Antibody variants against a RelE/ParE family toxin

The target is a RelE/ParE family toxin from a type II toxin-antitoxin system of Pseudomonadota. Its sequence is: MEIQWTQKAQDDLERIYRFACQYSRQHADNVLERLLIGTSGLADHPRIGVSQIRYEPREVRKILFDDYDVHYEIQRDTIYIVDLWHTREDR

The site combines a strand near the toxin's amino terminus with a helical surface of both nonpolar and charged side chains.

The binder is an antibody Fv, and the starting design is: VH: QVQLVQSGAEVKKPGASVKVSCKAFGYTFTKYTIHWVRQAPGQGLEWVGWIILLVNLTNYAQKFQGRVTMTRDTSISTAYMELSRLRSDDTAVYYCARSKFFGADFDIWGQGTMVTVSS VL: DIQMTQSPSSVSASVGDRVTIACRASESIGNDLNWYQQRPGKAPQLLIYAASNLQSGVPSRFSGSGSGTDFTLTINSLQPEDFATYYCQQGDFFGNTFGGGTKLEIK

In silico complex, binder last:
Amino acid sequence: MEIQWTQKAQDDLERIYRFACQYSRQHADNVLERLLIGTSGLADHPRIGVSQIRYEPREVRKILFDDYDVHYEIQRDTIYIVDLWHTREDR
Amino acid sequence: QVQLVQSGAEVKKPGASVKVSCKAFGYTFTKYTIHWVRQAPGQGLEWVGWIILLVNLTNYAQKFQGRVTMTRDTSISTAYMELSRLRSDDTAVYYCARSKFFGADFDIWGQGTMVTVSS
Amino acid sequence: DIQMTQSPSSVSASVGDRVTIACRASESIGNDLNWYQQRPGKAPQLLIYAASNLQSGVPSRFSGSGSGTDFTLTINSLQPEDFATYYCQQGDFFGNTFGGGTKLEIK
């Protein structure tokens, strides 16, 4: 399956990176690397995340990578990373 | 040897599109990011955008949003930049350059591709 | 949006001279500053990354210094092959910006 990132998800990734940089650049780099590797694994296991029935008929799922929640949507052969947030953020 | 080899020079008319290729040799392609940088004749360097090759994630400079598309084919270690609706002020040498995933230090550059847009 | 301002825009110097090129960021960028050399008709080459780290294979006569907003590239004992244009760059992955360049002309 193909993975694509929405503009919202890219903006979230930058926000997460800049917040993590307050601790250190090395920490921020590690966070982003783990998020990219984790989300890339969805291509092999697209339905491992928890279904979010409130978005039906859209197939939206949520998965946790470290301290980060990720929403993604499955459409045909494509997974769209929709948004990301730290678990301690109010969503 | 680690290198980036780009496609040859292009001459285009206004309104056309151009697609420049950048083939990587001597390293693991998907462990890096490819950036595209252009330079108009006699001018400075202008960043166009990047593509993270592992996950096909792209980011374009605002000036190029809607006209540029960056893609890759990992089976042949090749990145592409396509620029549409060309104007005369798109005449430039287009470079690809690599960085680590989240680096912006461009340690290896392609030789450049001259794109000339003229009527 | 960060602007990178280089000065001077050009400089003439003799072989053996010490040359200093300045780069100023419109706001603090920590040490996220790179320097590139571009010889006529060639692709740019990385000289310095993270403000002061010399890239592998770059002669030791090149050095970088500074942090925050003010950065300097220094060339000790200028050589004929150093005739080139030099660019600073904000090394931020999400917001790449190049300076306008400094052309070094050898007398």
């Amino acid at each position: 399956m193909e993975i694509q990132w929405t503009q919202k998800a890219q903006d979230d990734l930058e926000r997460i990176y800049r917040f993590a940089c307050q601790y250190s650049r090395q920490h921020a780099d590690n966070v982003l690397e783990r998020l990219l590797i984790g989300t890339s694994g969805l291509a092999d296991h697209p339905r491992i995340g928890v279904s979010q029935i409130r978005y039906e008929p859209r197939e939206v799922r949520k998965i946790l990578f470290d301290d980060y929640d990720v929403h993604y949507e499955i459409q045909r052969d494509t997974i769209y990373i929709v948004d990301l947030w730290h678990t301690r953020e109010d969503r | 040897q680690v290198q980036l080899v780009q496609s040859g020079a292009e001459v285009k008319k206004p309104g056309a599109s151009v697609k420049v290729s950048c083939k990587a040799f001597g390293y693991t392609f998907t462990k890096y990011t490819i950036h595209w940088v252009r330079q108009a004749p006699g001018q400075g360097l202008e960043w166009v955008g990047w593509i993270i090759l592992l996950v096909n994630l792209t980011n374009y400079a605002q000036k190029f949003q809607g006209r540029v598309t960056m893609t890759r084919d990992t089976s042949i270690s090749t990145a592409y930049m396509e620029l549409s609706r060309l104007r005369s002020d798109d005449t430039a040498v287009y470079y690809c350059a690599r960085s680590k995933f989240f680096g912006a230090d461009f340690d290896i550059w392609g030789q450049g591709t001259m794109v000339t847009v003229s009527s | 949006d960060i602007q990178m301002t280089q000065s001077p825009s050009s400089v003439s110097a003799s072989v053996g001279d010490r040359v200093t090129i300045a780069c100023r960021a419109s706001e603090s960028i920590g040490n996220d500053l790179n320097w590139y050399q571009q010889r006529p008709g060639k692709a740019p080459q990385l000289l310095i990354y993270a403000a002061s780290n010399l890239q592998s294979g770059v002669p030791s006569r090149f050095s970088g210094s500074g942090s925050g907003t003010d950065f300097t590239l220094t060339i000790n004992s200028l050589q004929p092959e150093d005739f080139a244009t030099y660019y600073c760059q904000q090394g931020d992955f999400f917001g790449n910006t190049f300076g306008g360049g400094t052309k070094l002309e050898i007398k």

Every structure described here, and every effect on binding, is predicted by computation and has not been measured. Numbering runs sequentially along each chain and follows no antibody scheme. Binder residues are marked heavy or light. Each trial is made on the running best, initially the starting design, and compared with it.

Q: What happens when light phenylalanine 94, in CDR-L3, changes to lysine?

A: Predicted binding stays about the same, and the substitution is not kept. Light Phe94 rests against target Glu14, Tyr17 and Leu32, whereas the lysine finds no lasting partner. The salt bridge from light Asp92 to target Arg18 also goes. Neighboring light Phe93 comes against target Glu14, which may partly offset these losses.

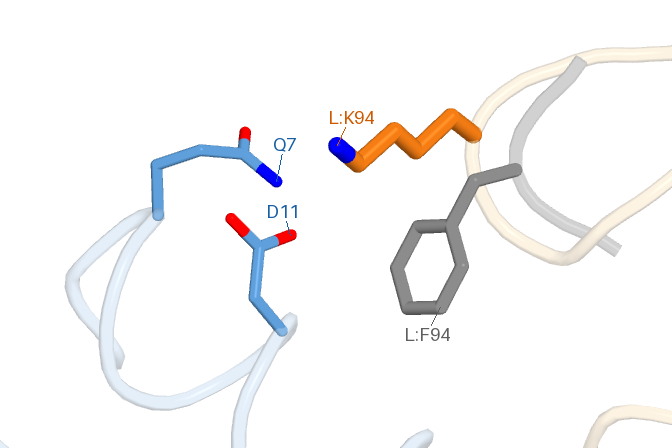
Light phenylalanine 94 (gray) to lysine (orange), with the old binder laid onto the new pose and target Gln7 and Asp11 in blue. Dashes in these pictures mark polar contacts in a single prediction; the text follows the consensus of the predictions, so the two can differ.

Q: How does light aspartate 32 to serine, in CDR-L1, fare?

A: It is predicted to bind about as well as the running best, which stays. The aspartate lies against target Arg25 and forms a salt bridge with it, while the neutral serine only grazes it. Elsewhere, heavy Leu54 and Val55 meet target Ser40, and heavy Val55 leaves target Leu36. This salt bridge appears dispensable.

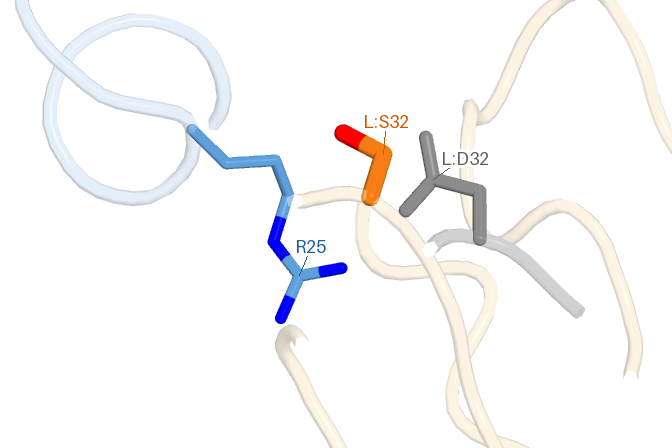
Light aspartate 32 to serine, beside target Arg25.

Q: What about its neighbor, light asparagine 31 to glutamine?

A: The prediction hardly moves, so asparagine remains. Light Asn31 just brushes target Arg25, and the longer amide makes no consistent contact. The position probably lies too near the rim for this substitution to matter.

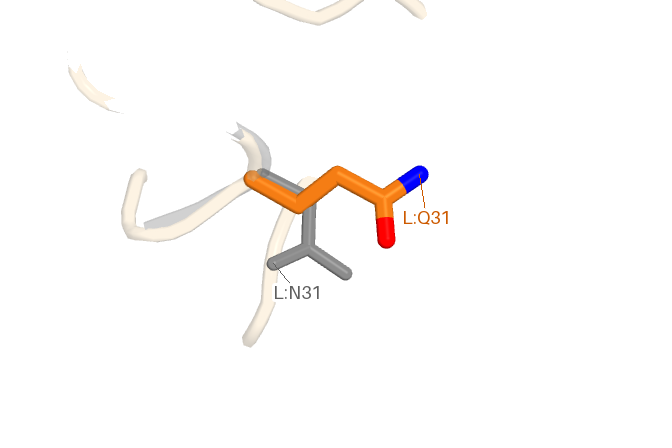
Light asparagine 31 to glutamine, with the old binder laid onto the new pose and no target residue near enough to draw.

Q: What does light aspartate 32 to threonine do?

A: It leaves predicted binding essentially unchanged and is set aside. Like serine, threonine gives up the salt bridge and close packing with target Arg25, keeping only a glancing touch. Both results suggest that a negative charge is optional here.

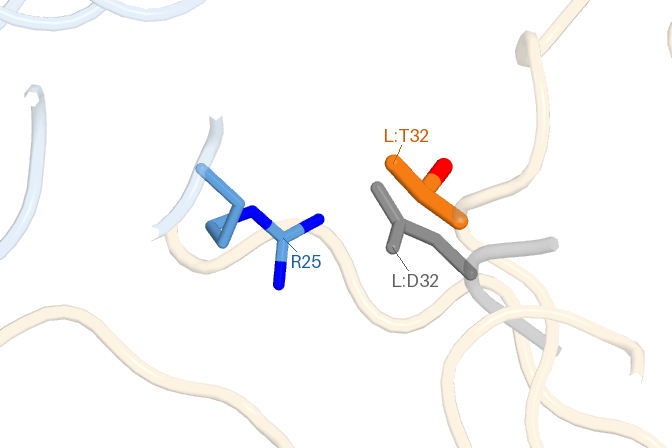
Light aspartate 32 to threonine, with target Arg25.

Q: In CDR-H2, what follows from heavy leucine 57 to glutamine?

A: The substitution is predicted to impair binding severely and is dropped. Heavy Leu57 sits against target Trp5 and Gln10. With glutamine, the binder cannot be placed reliably, so its contacts are unknown. A plausible reading is that a polar amide is a poor replacement for leucine's branched hydrocarbon beside a tryptophan ring.

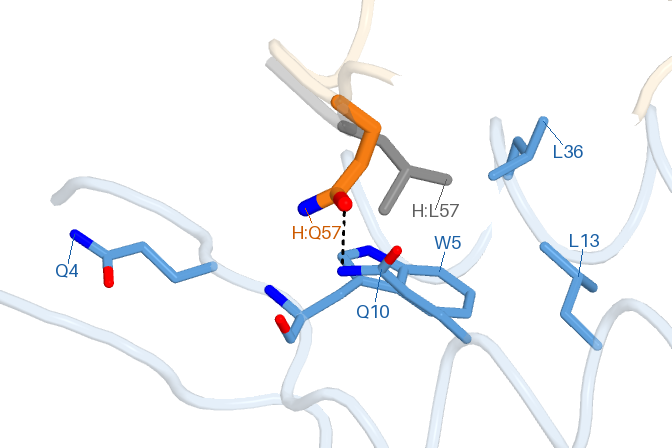
Heavy leucine 57 to glutamine, with target Gln4, Trp5, Gln10, Leu13 and Leu36.

Q: And heavy leucine 57 to threonine?

A: This variant is also predicted to bind far worse, so leucine stays. Again there is no trustworthy pose. Threonine is shorter and carries a hydroxyl, so it may lack both the reach and the nonpolar surface that leucine offers target Trp5 and Gln10.

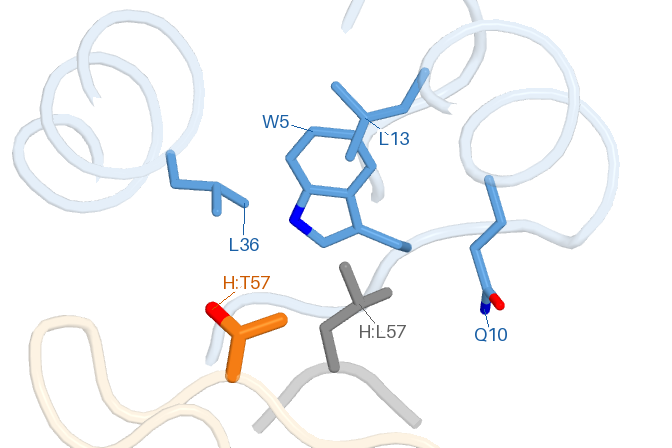
Heavy leucine 57 to threonine, with target Trp5, Gln10, Leu13 and Leu36.

Q: What is the effect of heavy asparagine 56 to histidine, in the same loop?

A: No real change in binding is predicted, and the running best stands. The asparagine skims target Glu2, while the histidine ring settles on nothing. Heavy Phe102 picks up contact with target Asp29, to no evident benefit.

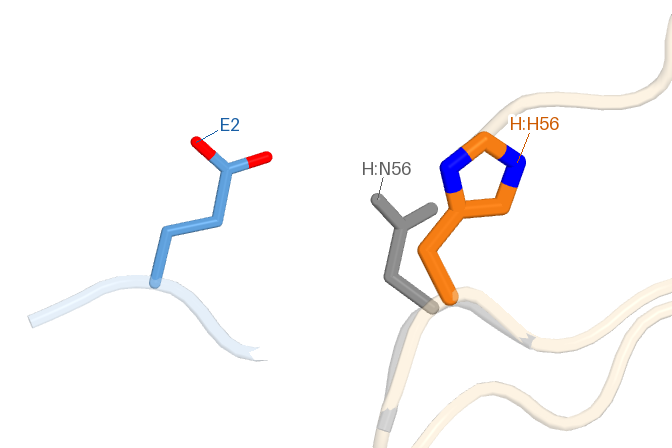
Heavy asparagine 56 to histidine, near target Glu2.

Q: How does the design respond to heavy asparagine 59 to tyrosine, further along CDR-H2?

A: Predicted binding is much the same, and tyrosine is not carried forward. The asparagine is in faint contact with target Gln10. The larger ring extends to target Glu14 too, but touches both only lightly, probably burying little surface. Heavy Phe102 again meets target Asp29.

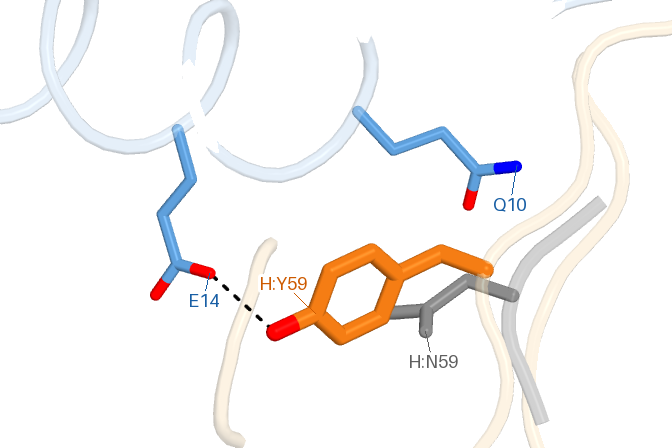
Heavy asparagine 59 to tyrosine, with target Gln10 and Glu14.

Q: What comes of pairing heavy leucine 54 to aspartate, in CDR-H2, with light aspartate 92 to glycine, in CDR-L3?

A: The pair is predicted to impair binding, and neither is kept. Heavy position 54 trades a marginal contact with target Ile37 for one with Ser40, and the glycine loses the salt bridge to target Arg18. Heavy Val55 also comes away from target Leu36, and heavy Phe101 from target Glu33. The cost could lie in a new charge near nonpolar surface, the missing bridge or a looser loop, and this trial cannot separate them.

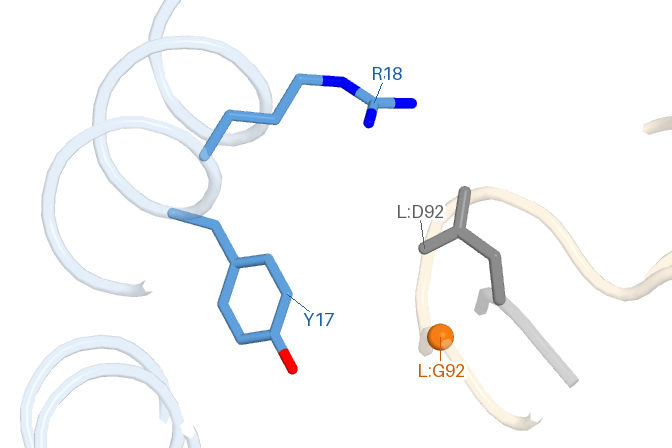
Light aspartate 92 to glycine, with target Tyr17 and Arg18.

Q: Where does light phenylalanine 94 to proline leave the design?

A: About level in predicted binding, so phenylalanine is retained. Proline still lies against target Glu14 but gives up the aromatic ring's contacts with target Tyr17 and Leu32. Together with the lysine trial, this suggests that the ring contributes less than its contacts imply.

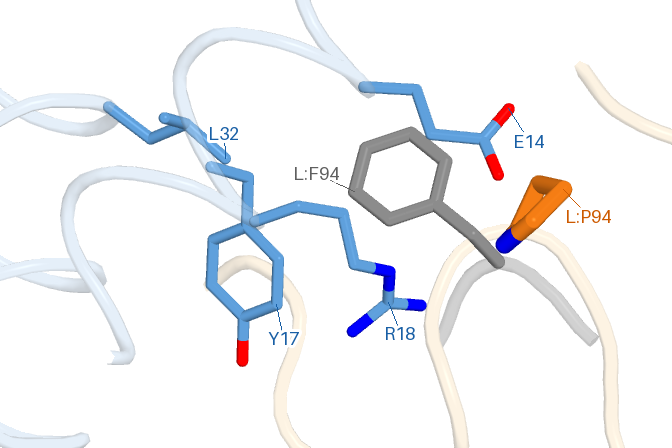
Light phenylalanine 94 to proline, with target Glu14, Tyr17, Arg18 and Leu32.

Q: In CDR-H3, what does heavy phenylalanine 102 to valine do?

A: It is predicted to improve binding greatly, and the variant becomes the running best. The phenylalanine contacts target Leu32, Glu33 and Leu36, while valine nestles against Asp29, Leu32 and Glu33 of the same helix. Heavy Phe101 now reaches target Leu36 and Ile37, and the backbone of light Gly91 hydrogen bonds to target Arg25. The smaller side chain seems to let the surrounding loops seat more closely.

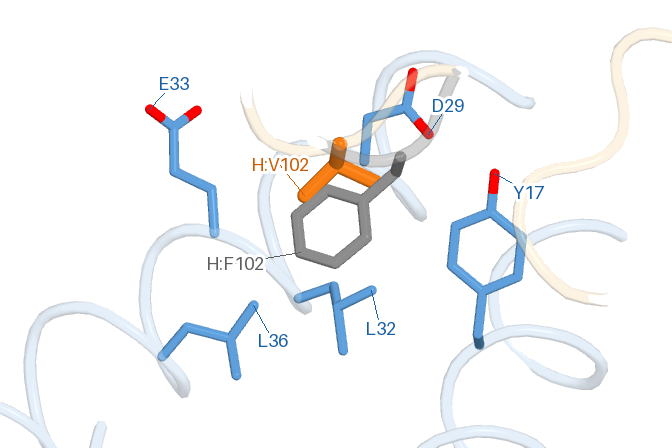
Heavy phenylalanine 102 to valine, with target Tyr17, Asp29, Leu32, Glu33 and Leu36.

Q: What about the same exchange next door, heavy phenylalanine 101 to valine?

A: This one is predicted to make little difference and is not adopted. The ring covers target Glu33, Leu36 and Ile37, whereas valine scarcely reaches Leu36. The contacts do not explain why so much packing can be spared.

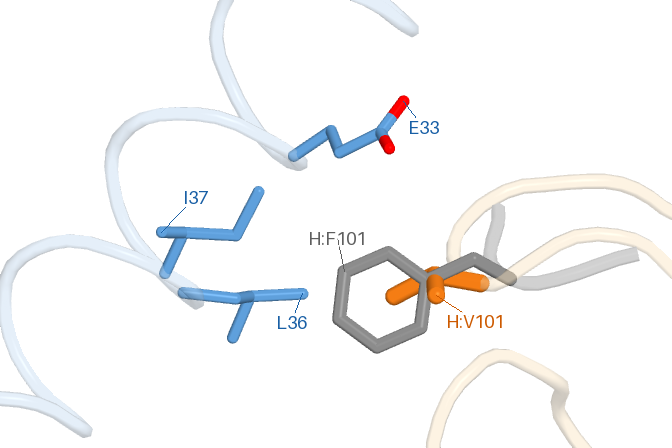
Heavy phenylalanine 101 to valine, with target Glu33, Leu36 and Ile37.

Q: How does heavy asparagine 56 to lysine compare with the running best?

A: The two are predicted to bind about equally, so asparagine stays. In the running best it has no persistent contact, while lysine forms a salt bridge with target Glu2. Such a pair may gain little because both charges must give up some of their interaction with water.

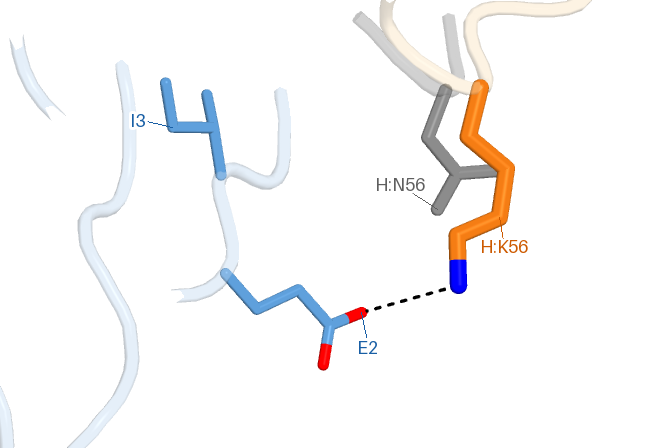
Heavy asparagine 56 to lysine, with target Glu2 and Ile3.

Q: What happens with heavy valine 55 to aspartate and heavy leucine 57 to lysine together?

A: The variant is predicted to bind worse and is discarded. Aspartate keeps valine's contact with target Ser40. Lysine still lies along target Trp5, adds Leu36, and hydrogen bonds to Gln10 where leucine simply rested on it. The contacts look ample, so the penalty may come from bringing charges against a largely nonpolar patch. Neither substitution can be blamed alone.

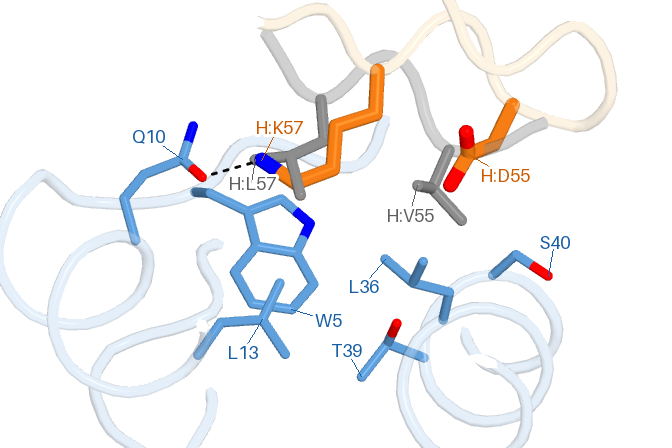
Heavy valine 55 to aspartate and heavy leucine 57 to lysine, with target Trp5, Gln10, Leu13, Leu36, Thr39 and Ser40.

Q: What results from heavy phenylalanine 101 to leucine combined with light aspartate 32 to isoleucine?

A: Together they are predicted to improve binding, and both enter the running best. Leucine keeps the ring's contacts with target Glu33, Leu36 and Ile37. Isoleucine loses the salt bridge but stays against target Arg25, whose hydrocarbon stem can suit a nonpolar neighbor. In addition, heavy Leu54 settles on target Ile37, light Asp92 meets target Arg25, and the backbone of light Phe93 hydrogen bonds to target Tyr17. The overall fit may be closer, but the credit belongs to the pair.

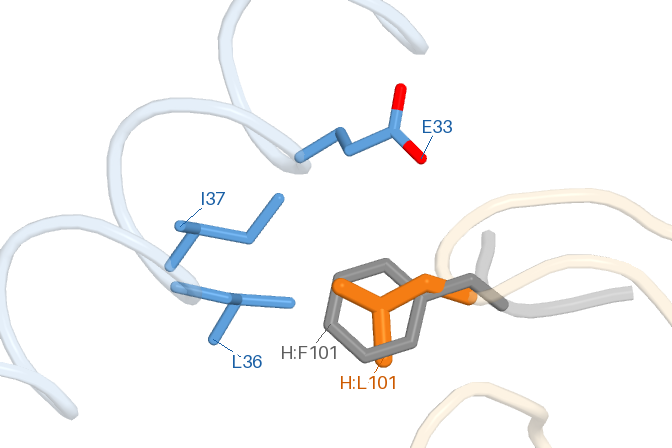
Heavy phenylalanine 101 to leucine, with target Glu33, Leu36 and Ile37.

Q: Back in CDR-H2, how does heavy leucine 53 to proline fare?

A: The variant is predicted to bind better and takes over as the running best. Neither residue holds a contact with the target. Nearby, however, heavy Val55 gains a backbone hydrogen bond to target Trp5 and packs against both Trp5 and Leu36. Proline restricts the backbone, so it may hold the loop in a shape that suits the target's strand. Some contacts lapse in exchange: heavy Leu101 with target Ile37, the packing of light Asp92 against target Arg25, and the hydrogen bond from light Phe93 to target Tyr17.

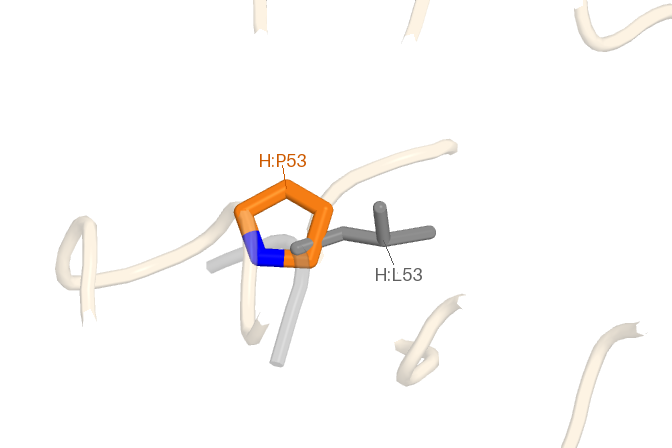
Heavy leucine 53 to proline, with no target residue close enough to show.

Q: What is the effect of heavy leucine 57 to methionine?

A: It is predicted to impair binding, and leucine is kept. Methionine preserves the contacts with target Trp5 and Gln10 and extends to Leu13. Heavy Leu101 regains target Ile37, and light Asp92 and Phe93 lean on target Tyr17. Yet the hydrogen bonds from the heavy Val55 backbone to target Trp5 and from heavy Asn56 to the backbone of target Ile3 both disappear. The longer side chain may nudge the loop off the strand, which suggests that shape matters here as well as nonpolar character.

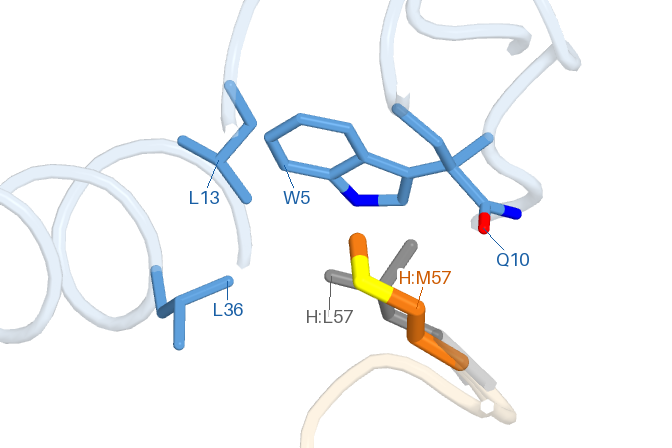
Heavy leucine 57 to methionine, with target Trp5, Gln10, Leu13 and Leu36.

Q: What about light isoleucine 32 to aspartate along with light aspartate 92 to glutamate?

A: Predicted binding holds about steady, and neither substitution is taken up. Light position 32 swaps packing for a salt bridge with target Arg25. Light Asp92 bridges to both target Arg18 and Arg25, whereas glutamate pairs only with Arg18. Each arginine still has an acidic partner, which may explain the even result.

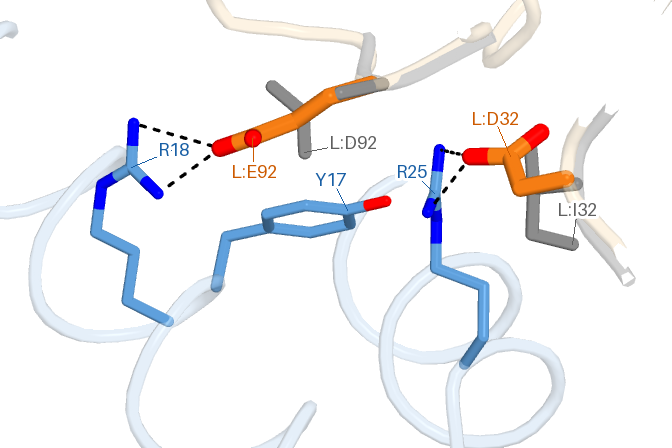
Light isoleucine 32 to aspartate and light aspartate 92 to glutamate, with target Tyr17, Arg18 and Arg25.

The best design in the series carries heavy leucine 53 to proline, heavy phenylalanine 101 to leucine, heavy phenylalanine 102 to valine and light aspartate 32 to isoleucine. It is predicted to bind far better than the starting design, and its interface is modelled with confidence.

Its sequence is: VH: QVQLVQSGAEVKKPGASVKVSCKAFGYTFTKYTIHWVRQAPGQGLEWVGWIIPLVNLTNYAQKFQGRVTMTRDTSISTAYMELSRLRSDDTAVYYCARSKLVGADFDIWGQGTMVTVSS VL: DIQMTQSPSSVSASVGDRVTIACRASESIGNILNWYQQRPGKAPQLLIYAASNLQSGVPSRFSGSGSGTDFTLTINSLQPEDFATYYCQQGDFFGNTFGGGTKLEIK

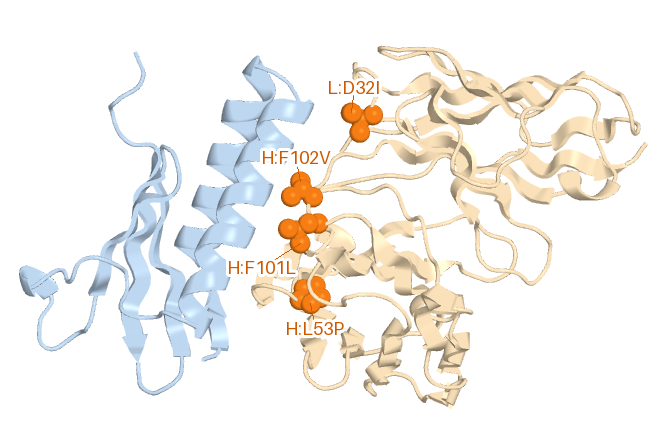
The whole final complex, with the target in pale blue, the binder in pale orange and side chains that differ from the start as orange spheres.

For this target, the predictions favor a nonpolar heavy chain surface over target Trp5, Leu36, Ile37 and Ser40, supplied by heavy Ile52, Leu54, Val55 and Leu57. Leucine is the preferred residue among those tried at heavy 57. Proline at heavy 53 appears to support this loop, which hydrogen bonds to the target's strand through heavy Val55 and Asn56, while framework heavy Arg72 pairs with target Glu2. Against the helix at target Asp29, Leu32 and Glu33, compact valine is strongly favored over phenylalanine at heavy 102. Heavy 101, beside target Leu36, accepts nonpolar side chains of several sizes.

The light chain is more forgiving in these predictions. The favored arrangement puts an acid at light 92 near target Arg18 and Arg25, and light Phe93 and Phe94 against target Leu32, although light 94 tolerates very different residues. Light 32 needs no charge, and its isoleucine is favored in combination with heavy Leu101.

The predictions argue against glutamine, threonine or methionine at heavy 57, charges at heavy 55 and 57 together, and aspartate at heavy 54 combined with glycine at light 92. They also caution against judging by contacts alone: an added salt bridge can leave predicted binding unchanged, and extra packing may not repay the loss of hydrogen bonds to the target's strand.